Biochemist: The target is a DUF982 domain-containing protein from Afipia.

Target sequence: MPWNSRFIKPIVPAKGRPIATLKDALDYISALPPSEQSAITQEIADAVEMAARGSGPLRPTEACMVRLVHGPIAIADEAPAEQPVTVRRGRPS

Starting nanobody: QVQLQESGGGLVQAGGSLRLSCAASGRISSLDLMGWFRKAPGKEREFVAAIFWLIGITYYADSVKGRFAFSRDNAKNTVYLQMNSLKPEDTAVYYCVARKKPRTFRFRADSIDYWGQGTQVTVSS

Predicted structure:
């Protein structure tokens, strides 16, 4: 899958441009301030890269991006603890 | 730092099933991906399946989709690979693999930090 692979529907954040492609998704994650970066955002970025390289599923990755942009996914801010990174509405999907 | 121990390999007839297990120990909180690679005689190591630890997305090689299923037991720090409808071409040494959380991860390719010792799977005709 090339980086210009499109989501079914553009994801529209509160601020910034619509996220329509895998490249847009990685650009969005990369632009997040350090306080919003987490192990979850790093895994989503890796999932985006795997999809772009043809090694990962586009639709589950798109679902994670929707949850990141519109959901309360950035709840876990602890150091390298073993407890799960928590989102308010549960696991991304 | 992290030790991976595979088990569950063996000999099975084509069409049969096996379940591989991999127990992780050590600094497992530093991991963000666990999975399986395999090495068949005369072939390069190839990706089989993996899971991102936090977001839970599972990945499968095209050759195993629909036949293999990945699962995990967080209480035992163990992942499993259920292998159904086995074919002779699935014969290989199967390696449990894991990756550390990235320090710099932009546009990273798949990279593996830890490899288990491998378990032999042999599928006879």
């Amino acid at each position: 899958m090339p980086w210009n692979s499109r989501f079914i529907k553009p994801i529209v954040p509160a601020k910034g441009r619509p996220i329509a492609t895998l490249k847009d998704a990685l650009d969005y994650i990369s632009a997040l301030p350090p306080s919003e970066q987490s192990a979850i955002t790093q895994e989503i970025a890796d999932a985006v890269e795997m999809a772009a390289r043809g090694s990962g599923p586009l639709r589950p990755t798109e679902a994670c991006m929707v949850r990141l942009v519109h959901g309360p996914i950035a709840i876990a801010d602890e150091a390298p603890a073993e407890q799960p990174v928590t989102v308010r509405r549960g696991r991304p999907s | 730092q992290v030790q991976l121990q595979e088990s569950g390999g063996g000999l099975v007839q084509a069409g049969g099933s096996l379940r591989l297990s991999c127990a992780a120990s050590g600094r497992i909180s530093s991991l963000d991906l666990m999975g399986w690679f395999r090495k068949a005689p005369g072939k390069e190591r190839e990706f089989v399946a993996a899971i991102f630890w936090l977001i839970g997305i599972t990945y499968y090689a095209d050759s195993v989709k629909g036949r293999f299923a990945f699962s995990r037991d967080n209480a035992k720090n163990t992942v499993y690979l259920q292998m159904n409808s086995l074919k002779p071409e699935d014969t290989a040494v199967y390696y449990c693999v894991a990756r550390k959380k990235p320090r710099t991860f932009r546009f990273r390719a798949d990279s593996i930090d830890y490899w288990g010792q491998g378990t032999q799977v042999t599928v006879s005709s």

All structures here are generated by a model, and the effects on binding are predicted from them rather than measured.

The first design is D32N/F52Y, numbering each chain sequentially. The binder's Asp32, in CDR1, rests against target Glu43 and near Asp46, while its Phe52, in CDR2, covers both acids and Ala47. What happens?

Structural biologist: Predicted affinity rises, making this the current lead. The binder shifts, its Asn32 only grazes the two acids, and its Tyr52 lies against both, hydrogen-bonding to Asp46. Removing a repelling charge and adding a hydrogen-bond donor could each suit this acidic patch, but their effects can't be separated.

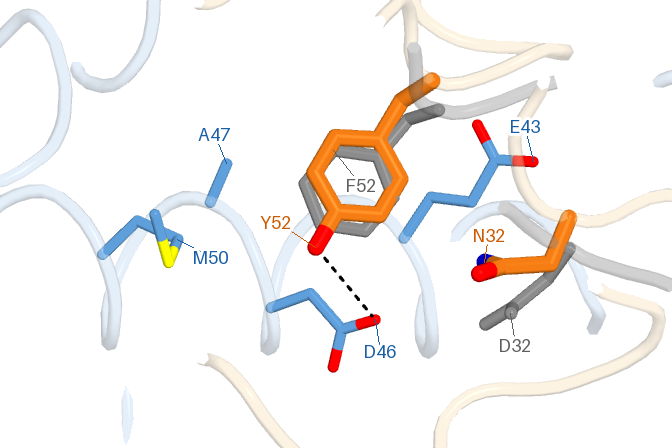
D32N/F52Y near target Glu43 and Asp46, with old side chains in gray, new ones in orange and target residues in blue. The close-ups each come from a single predicted structure, whose polar contacts are dashed; the text goes by what most predictions agree on, which may be fewer bonds.

Biochemist: What about N32I/Y59N? Binder Asn32 skims those acids, and Tyr59 in CDR2 lies across target Met50, Ser55, Gly56 and Pro57.

Structural biologist: The pair is expected to hurt, so the lead stands. Binder Ile32 presses against both acids, while Asn59 loses target Met50 and hardly reaches the adjoining loop. Losing the broad aromatic surface may be costly, as may putting a hydrophobic group beside charges.

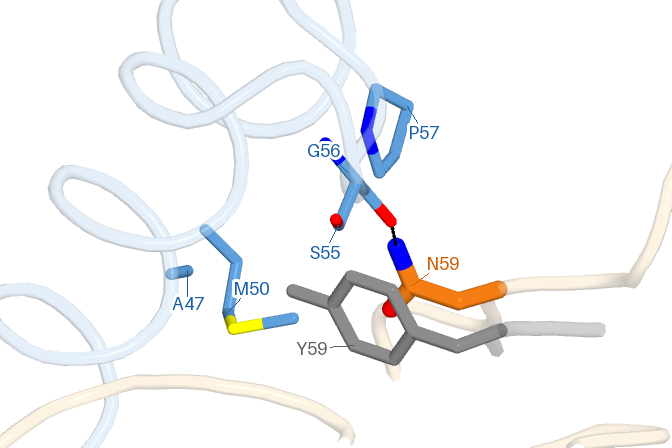
Y59N beside target Met50, Ser55, Gly56 and Pro57.

Biochemist: Next is Y52A/R106G. Binder Tyr52 touches target Glu43 and hydrogen-bonds to Asp46, and Arg106 in CDR3 sits near target Arg53.

Structural biologist: Computed binding is about unchanged, and the lead stays. Binder Ala52 keeps only the Glu43 contact, and Gly106 brushes target Glu49 and Met50. Relief from repulsion between the arginines might offset the lost contact with Asp46, or neither change may matter much.

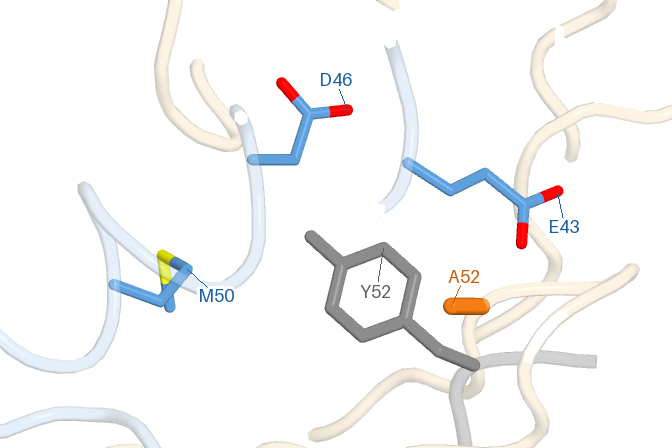
Y52A with target Glu43, Asp46 and Met50.

Biochemist: And S29P? Ser29 in CDR1 touches target Gln83 and hydrogen-bonds to its backbone.

Structural biologist: Computed binding goes up, and the replacement is kept. Pro29 has no consistent partner, but the binder moves and its framework Asn74 meets target Asp77. Proline restricts the backbone, so it may favor a useful CDR1 shape.

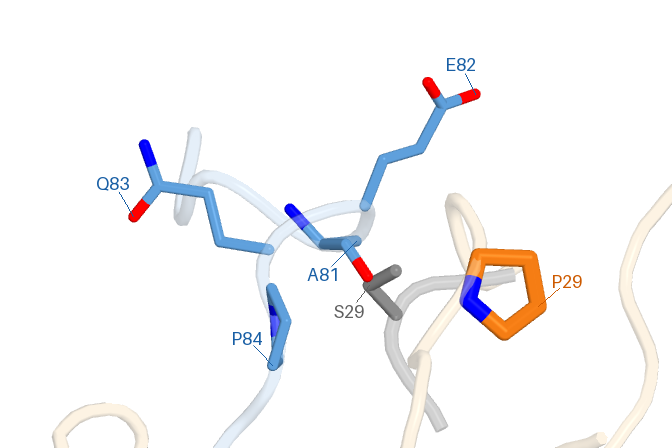
S29P alongside the target stretch from Ala81 to Pro84.

Biochemist: How does N32T/W53R fare? Binder Asn32 now grazes only target Glu43, and Trp53 in CDR2 lightly touches target Glu43 and Ala79.

Structural biologist: Predicted affinity is lower than the current lead's, so both are dropped. Binder Thr32 sits more firmly against Glu43, but Arg53 only skims it, without a salt bridge. A positive charge that finds no partner may be a poor trade for the ring, though the threonine could also be responsible.

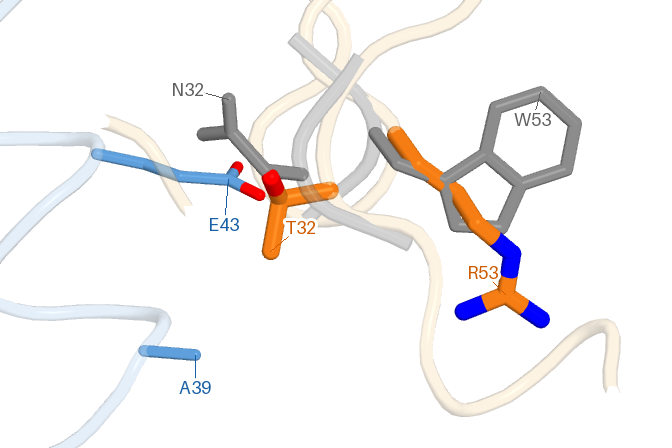
N32T/W53R near target Ala39 and Glu43, with the earlier binder overlaid on the new pose.

Biochemist: Then comes L33A/T58I. Neither Leu33 in CDR1 nor Thr58 in CDR2 has a lasting contact with the target.

Structural biologist: Together they are expected to help, and this becomes the current lead. Binder Ala33 still has no partner, and Ile58 just reaches target Pro57. As the binder resettles, its Phe105 gains target Met50, and its Tyr52 gains Ala47 while losing Glu43 and the hydrogen bond to Asp46. The benefit looks indirect, perhaps through loop positioning, and can't be assigned to either replacement.

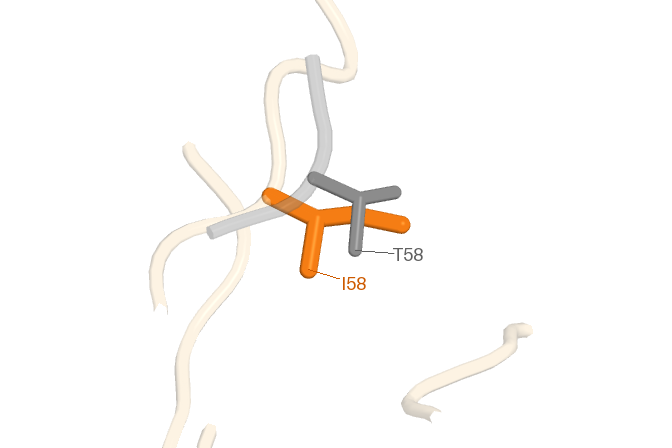
T58I, with no target residue near enough to be drawn.

Biochemist: What does L31N do? Leu31 in CDR1 makes only glancing contact with target Glu43.

Structural biologist: Predicted affinity falls, so leucine stays. Binder Asn31 touches Glu43 just as lightly, and Tyr52 slips from target Ala47 back toward Glu43. The contacts at position 31 don't explain the loss.

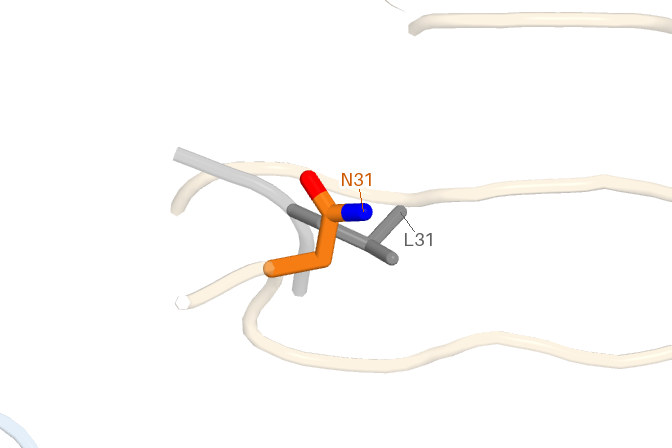
L31N, with no target residue within drawing range.

Biochemist: Consider P29S/Y52R. Binder Pro29 has no regular partner, and Tyr52 rests on target Asp46 and Ala47.

Structural biologist: Computed binding goes down, and the lead holds. Binder Ser29 finds no steady contact. Arg52 forms salt bridges with target Glu43 and Asp46, and binder Asn32 hydrogen-bonds to Glu43, but CDR2's Leu54 and Ile55 lose their backbone hydrogen bonds to that glutamate. Since proline was favorable by itself, its removal is a plausible cause.

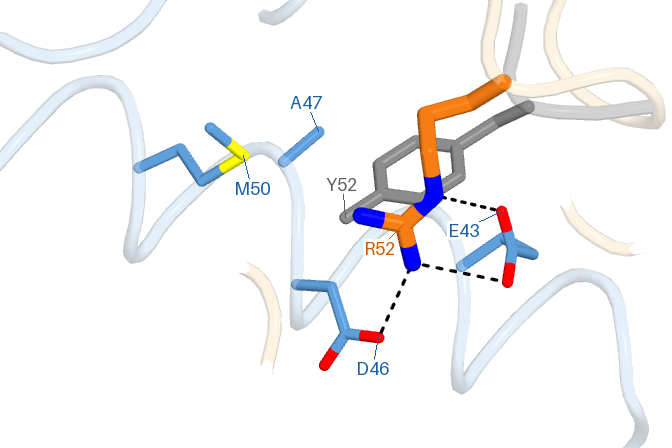
Y52R among target Glu43, Asp46, Ala47 and Met50.

Biochemist: What of W53L/F105L? Binder Trp53 brushes target Glu43, while Phe105 in CDR3 nestles against target Asp46, Glu49, Met50 and Arg53.

Structural biologist: This combination is expected to hurt and is set aside. Each leucine keeps its predecessor's partners, although binder Tyr52 trades target Ala47 for Glu43. Both designs that remove Trp53 lose ground, hinting that it supports CDR2, but neither isolates it.

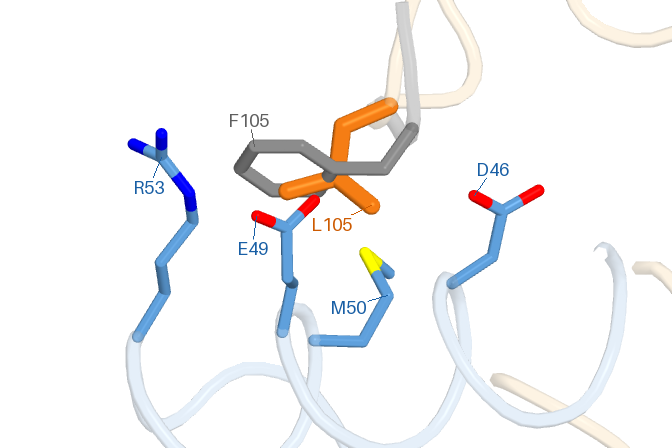
F105L against target Asp46, Glu49, Met50 and Arg53.

Biochemist: Now R27Y/L54N. Arg27 in CDR1 skims target Ala81 and Glu82. Binder Leu54 lies against target Ala39, Ile40 and Glu43, with a backbone hydrogen bond to the glutamate.

Structural biologist: Predicted affinity is lower, and neither is kept. Binder Tyr27 has no stable contact. Asn54 retains the backbone bond and adds another hydrogen bond to Glu43, but gives up Ala39 and Ile40. That nonpolar patch probably prefers leucine, though losing the binder's Arg27 may contribute.

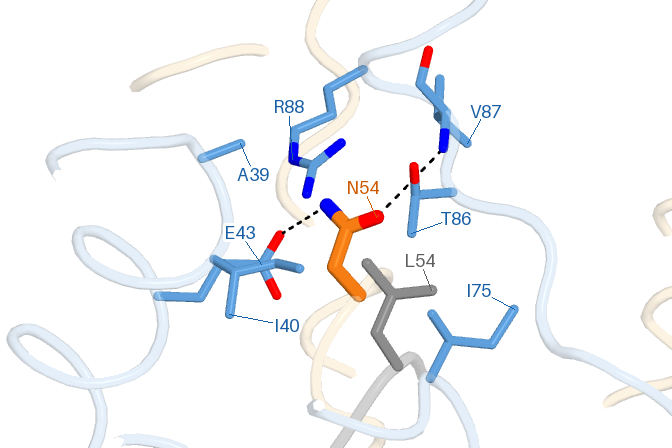
L54N with target residues including Ala39, Ile40 and Glu43.

Biochemist: And F107W? Phe107 in CDR3 leans on target Met50.

Structural biologist: Predicted affinity falls steeply, so phenylalanine remains. Binder Trp107 scarcely reaches Met50, and in the altered pose Tyr52 leaves target Ala47. The larger ring may fit poorly here and displace CDR3.

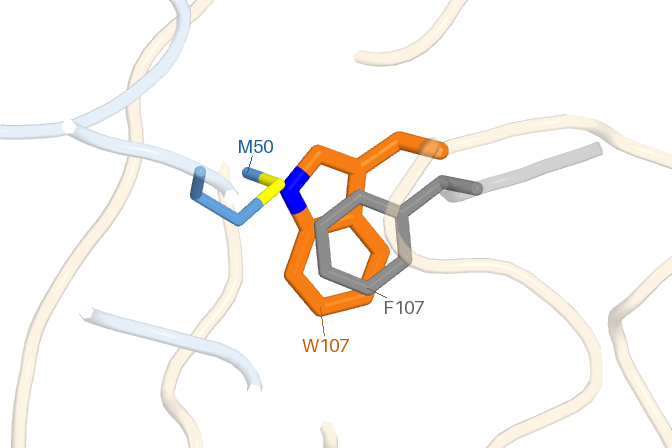
F107W next to target Met50.

Biochemist: What about Y52R alone? In the current lead, Tyr52 still contacts target Asp46 and Ala47.

Structural biologist: Predicted affinity stays about level, and the lead is unchanged. Binder Arg52 forms a salt bridge with target Glu43 and rests on Asp46, and binder Asn32 hydrogen-bonds to Glu43. Losing the backbone bonds from the binder's Leu54 and Ile55 may cancel those gains. This also points to P29S as the liability in P29S/Y52R.

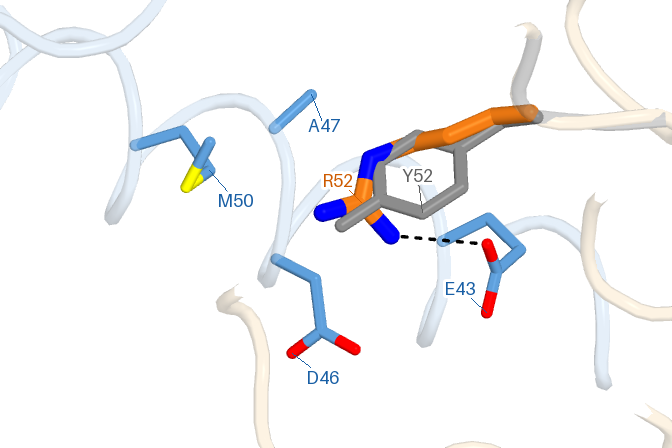
Y52R near target Glu43, Asp46 and Ala47, with the earlier binder superimposed on the new pose.

Biochemist: Then Y52R/F105L? Binder Tyr52 has those same partners, and Phe105 sits on target Asp46, Glu49, Met50 and Arg53.

Structural biologist: Predicted affinity is higher, and both enter the current lead. Binder Arg52 makes salt bridges to Glu43 and Asp46, and Leu105 keeps the ring's partners. Target Glu43 again exchanges its bonds to the CDR2 backbone for one to binder Asn32. Since Y52R alone is neutral, leucine appears useful alongside arginine, perhaps because its smaller bulk lets Arg52 settle against both acids. That benefit need not carry over to W53L/F105L, which has tyrosine at 52.

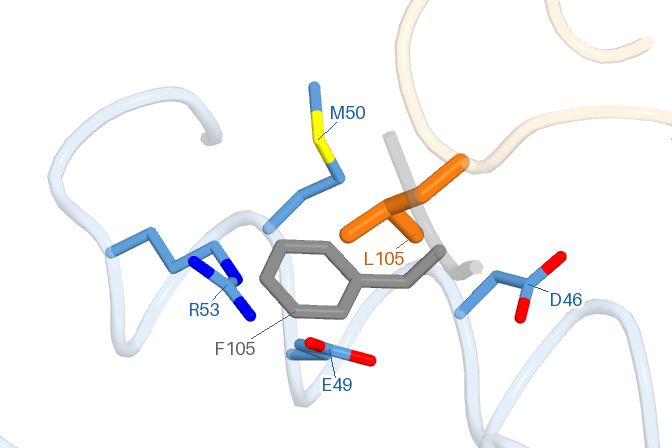
F105L surrounded by target Asp46, Glu49, Met50 and Arg53.

Biochemist: How about R52K/I58P? Binder Arg52 bridges both acids, and Ile58 grazes target Pro57.

Structural biologist: Computed binding goes down sharply, so the lead stands. Binder Lys52 pairs only with target Asp46, while Pro58 still grazes target Pro57. Lysine lacks arginine's broad, forked head for spanning two acids, and proline may distort the backbone at the end of CDR2. Either could account for the drop.

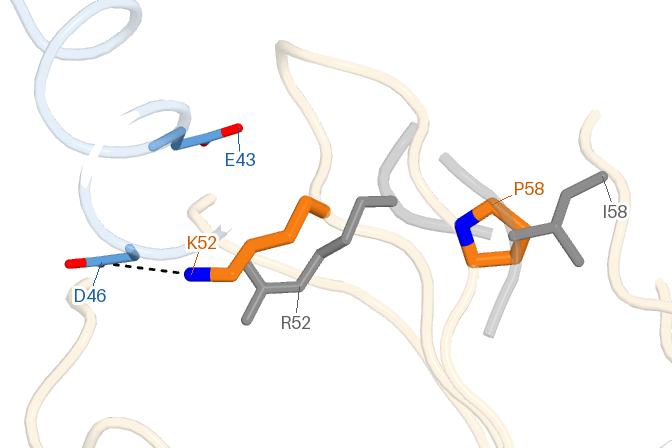
R52K/I58P with target Glu43 and Asp46.

Biochemist: And R52A by itself, starting from the same salt bridges to target Glu43 and Asp46?

Structural biologist: It is expected to hurt, and arginine stays. Binder Ala52 only brushes Glu43, Asn32 loses its hydrogen bond, and Leu105 leaves target Met50. The backbone bonds from binder Leu54 and Ile55 return, but apparently can't make up for those losses and the missing salt bridges.

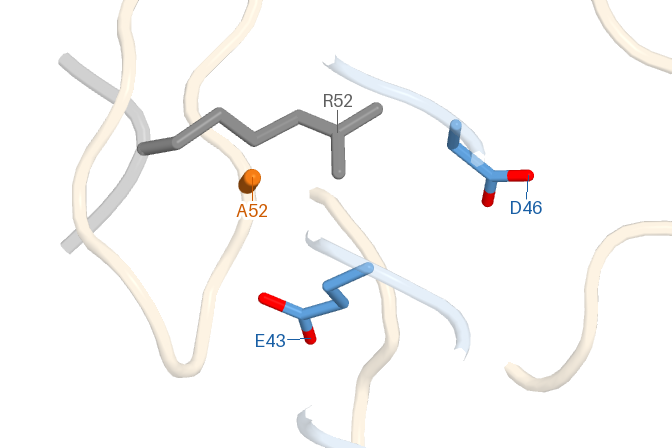
R52A facing target Glu43 and Asp46.

Biochemist: What happens with I58T/L105F? Binder Ile58 lightly touches target Pro57, and Leu105 lies on target Asp46, Glu49, Met50 and Arg53.

Structural biologist: Predicted affinity is far lower, and neither reversion is kept. Both restored residues have the same partners, while binder Arg52 fits less snugly against target Glu43 but retains its salt bridges. This agrees with leucine suiting Arg52, though threonine may share the blame, and the contacts hardly explain so large a fall.

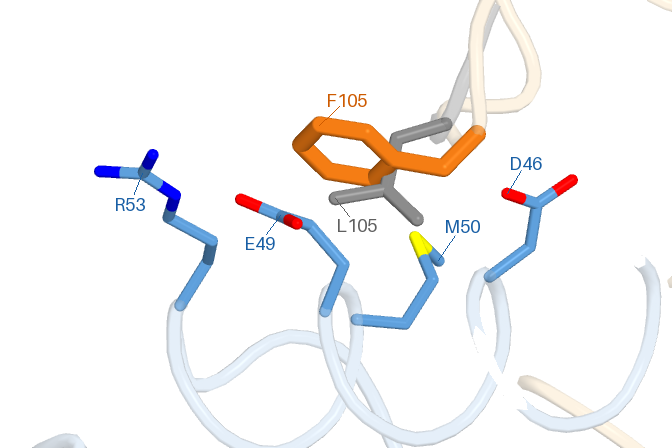
L105F by target Asp46, Glu49, Met50 and Arg53, with the earlier binder overlaid on the new pose.

Biochemist: Which design is best overall?

Structural biologist: The one carrying S29P/D32N/L33A/F52R/T58I/F105L. Its predicted affinity is far higher than the starting nanobody's, and its interface is modelled with confidence.

Final sequence: QVQLQESGGGLVQAGGSLRLSCAASGRIPSLNAMGWFRKAPGKEREFVAAIRWLIGIIYYADSVKGRFAFSRDNAKNTVYLQMNSLKPEDTAVYYCVARKKPRTLRFRADSIDYWGQGTQVTVSS

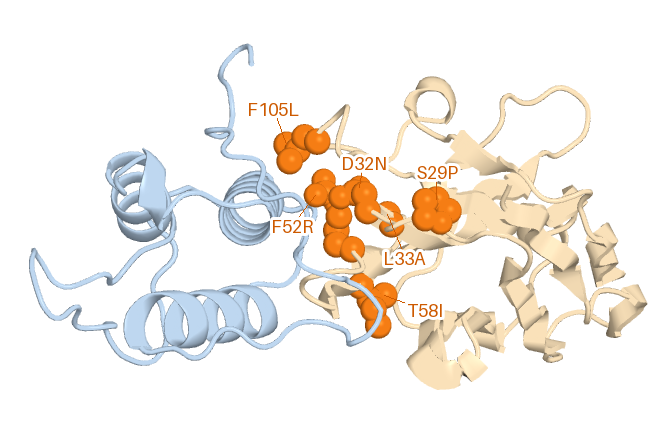
The whole final complex, with the target in pale blue, the binder in pale orange and side chains that differ from the start as orange spheres.

Biochemist: So what does this target want from a binder?

Structural biologist: The predictions favor a binder that complements the target's helical acids, Glu43 and Asp46, and covers the surface around them. That means arginine at binder position 52 to span both, paired with leucine at 105 against target Asp46, Glu49, Met50 and Arg53, and a neutral asparagine at 32 to hydrogen-bond with Glu43.

Hydrophobic and aromatic CDR2 side chains supply much of the rest: Leu54 on target Ala39 and Glu43, Ile55 on Glu43, Ile57 on Pro57, Pro60, Thr61 and Cys64, and Tyr59 on Met50, Gly56 and Pro57. The binder's Pro29 and its Ala33 and Ile58 pair are favored despite little direct contact, and its Leu31 and Phe107 are worth keeping.

The clearest things to avoid in the binder are tryptophan at 107, asparagine at 31 and alanine in place of Arg52. Paired replacements also caution, less certainly, against an acid at 32, small polar residues at 54 or 59, removing Trp53, and combining lysine at 52 with proline at 58.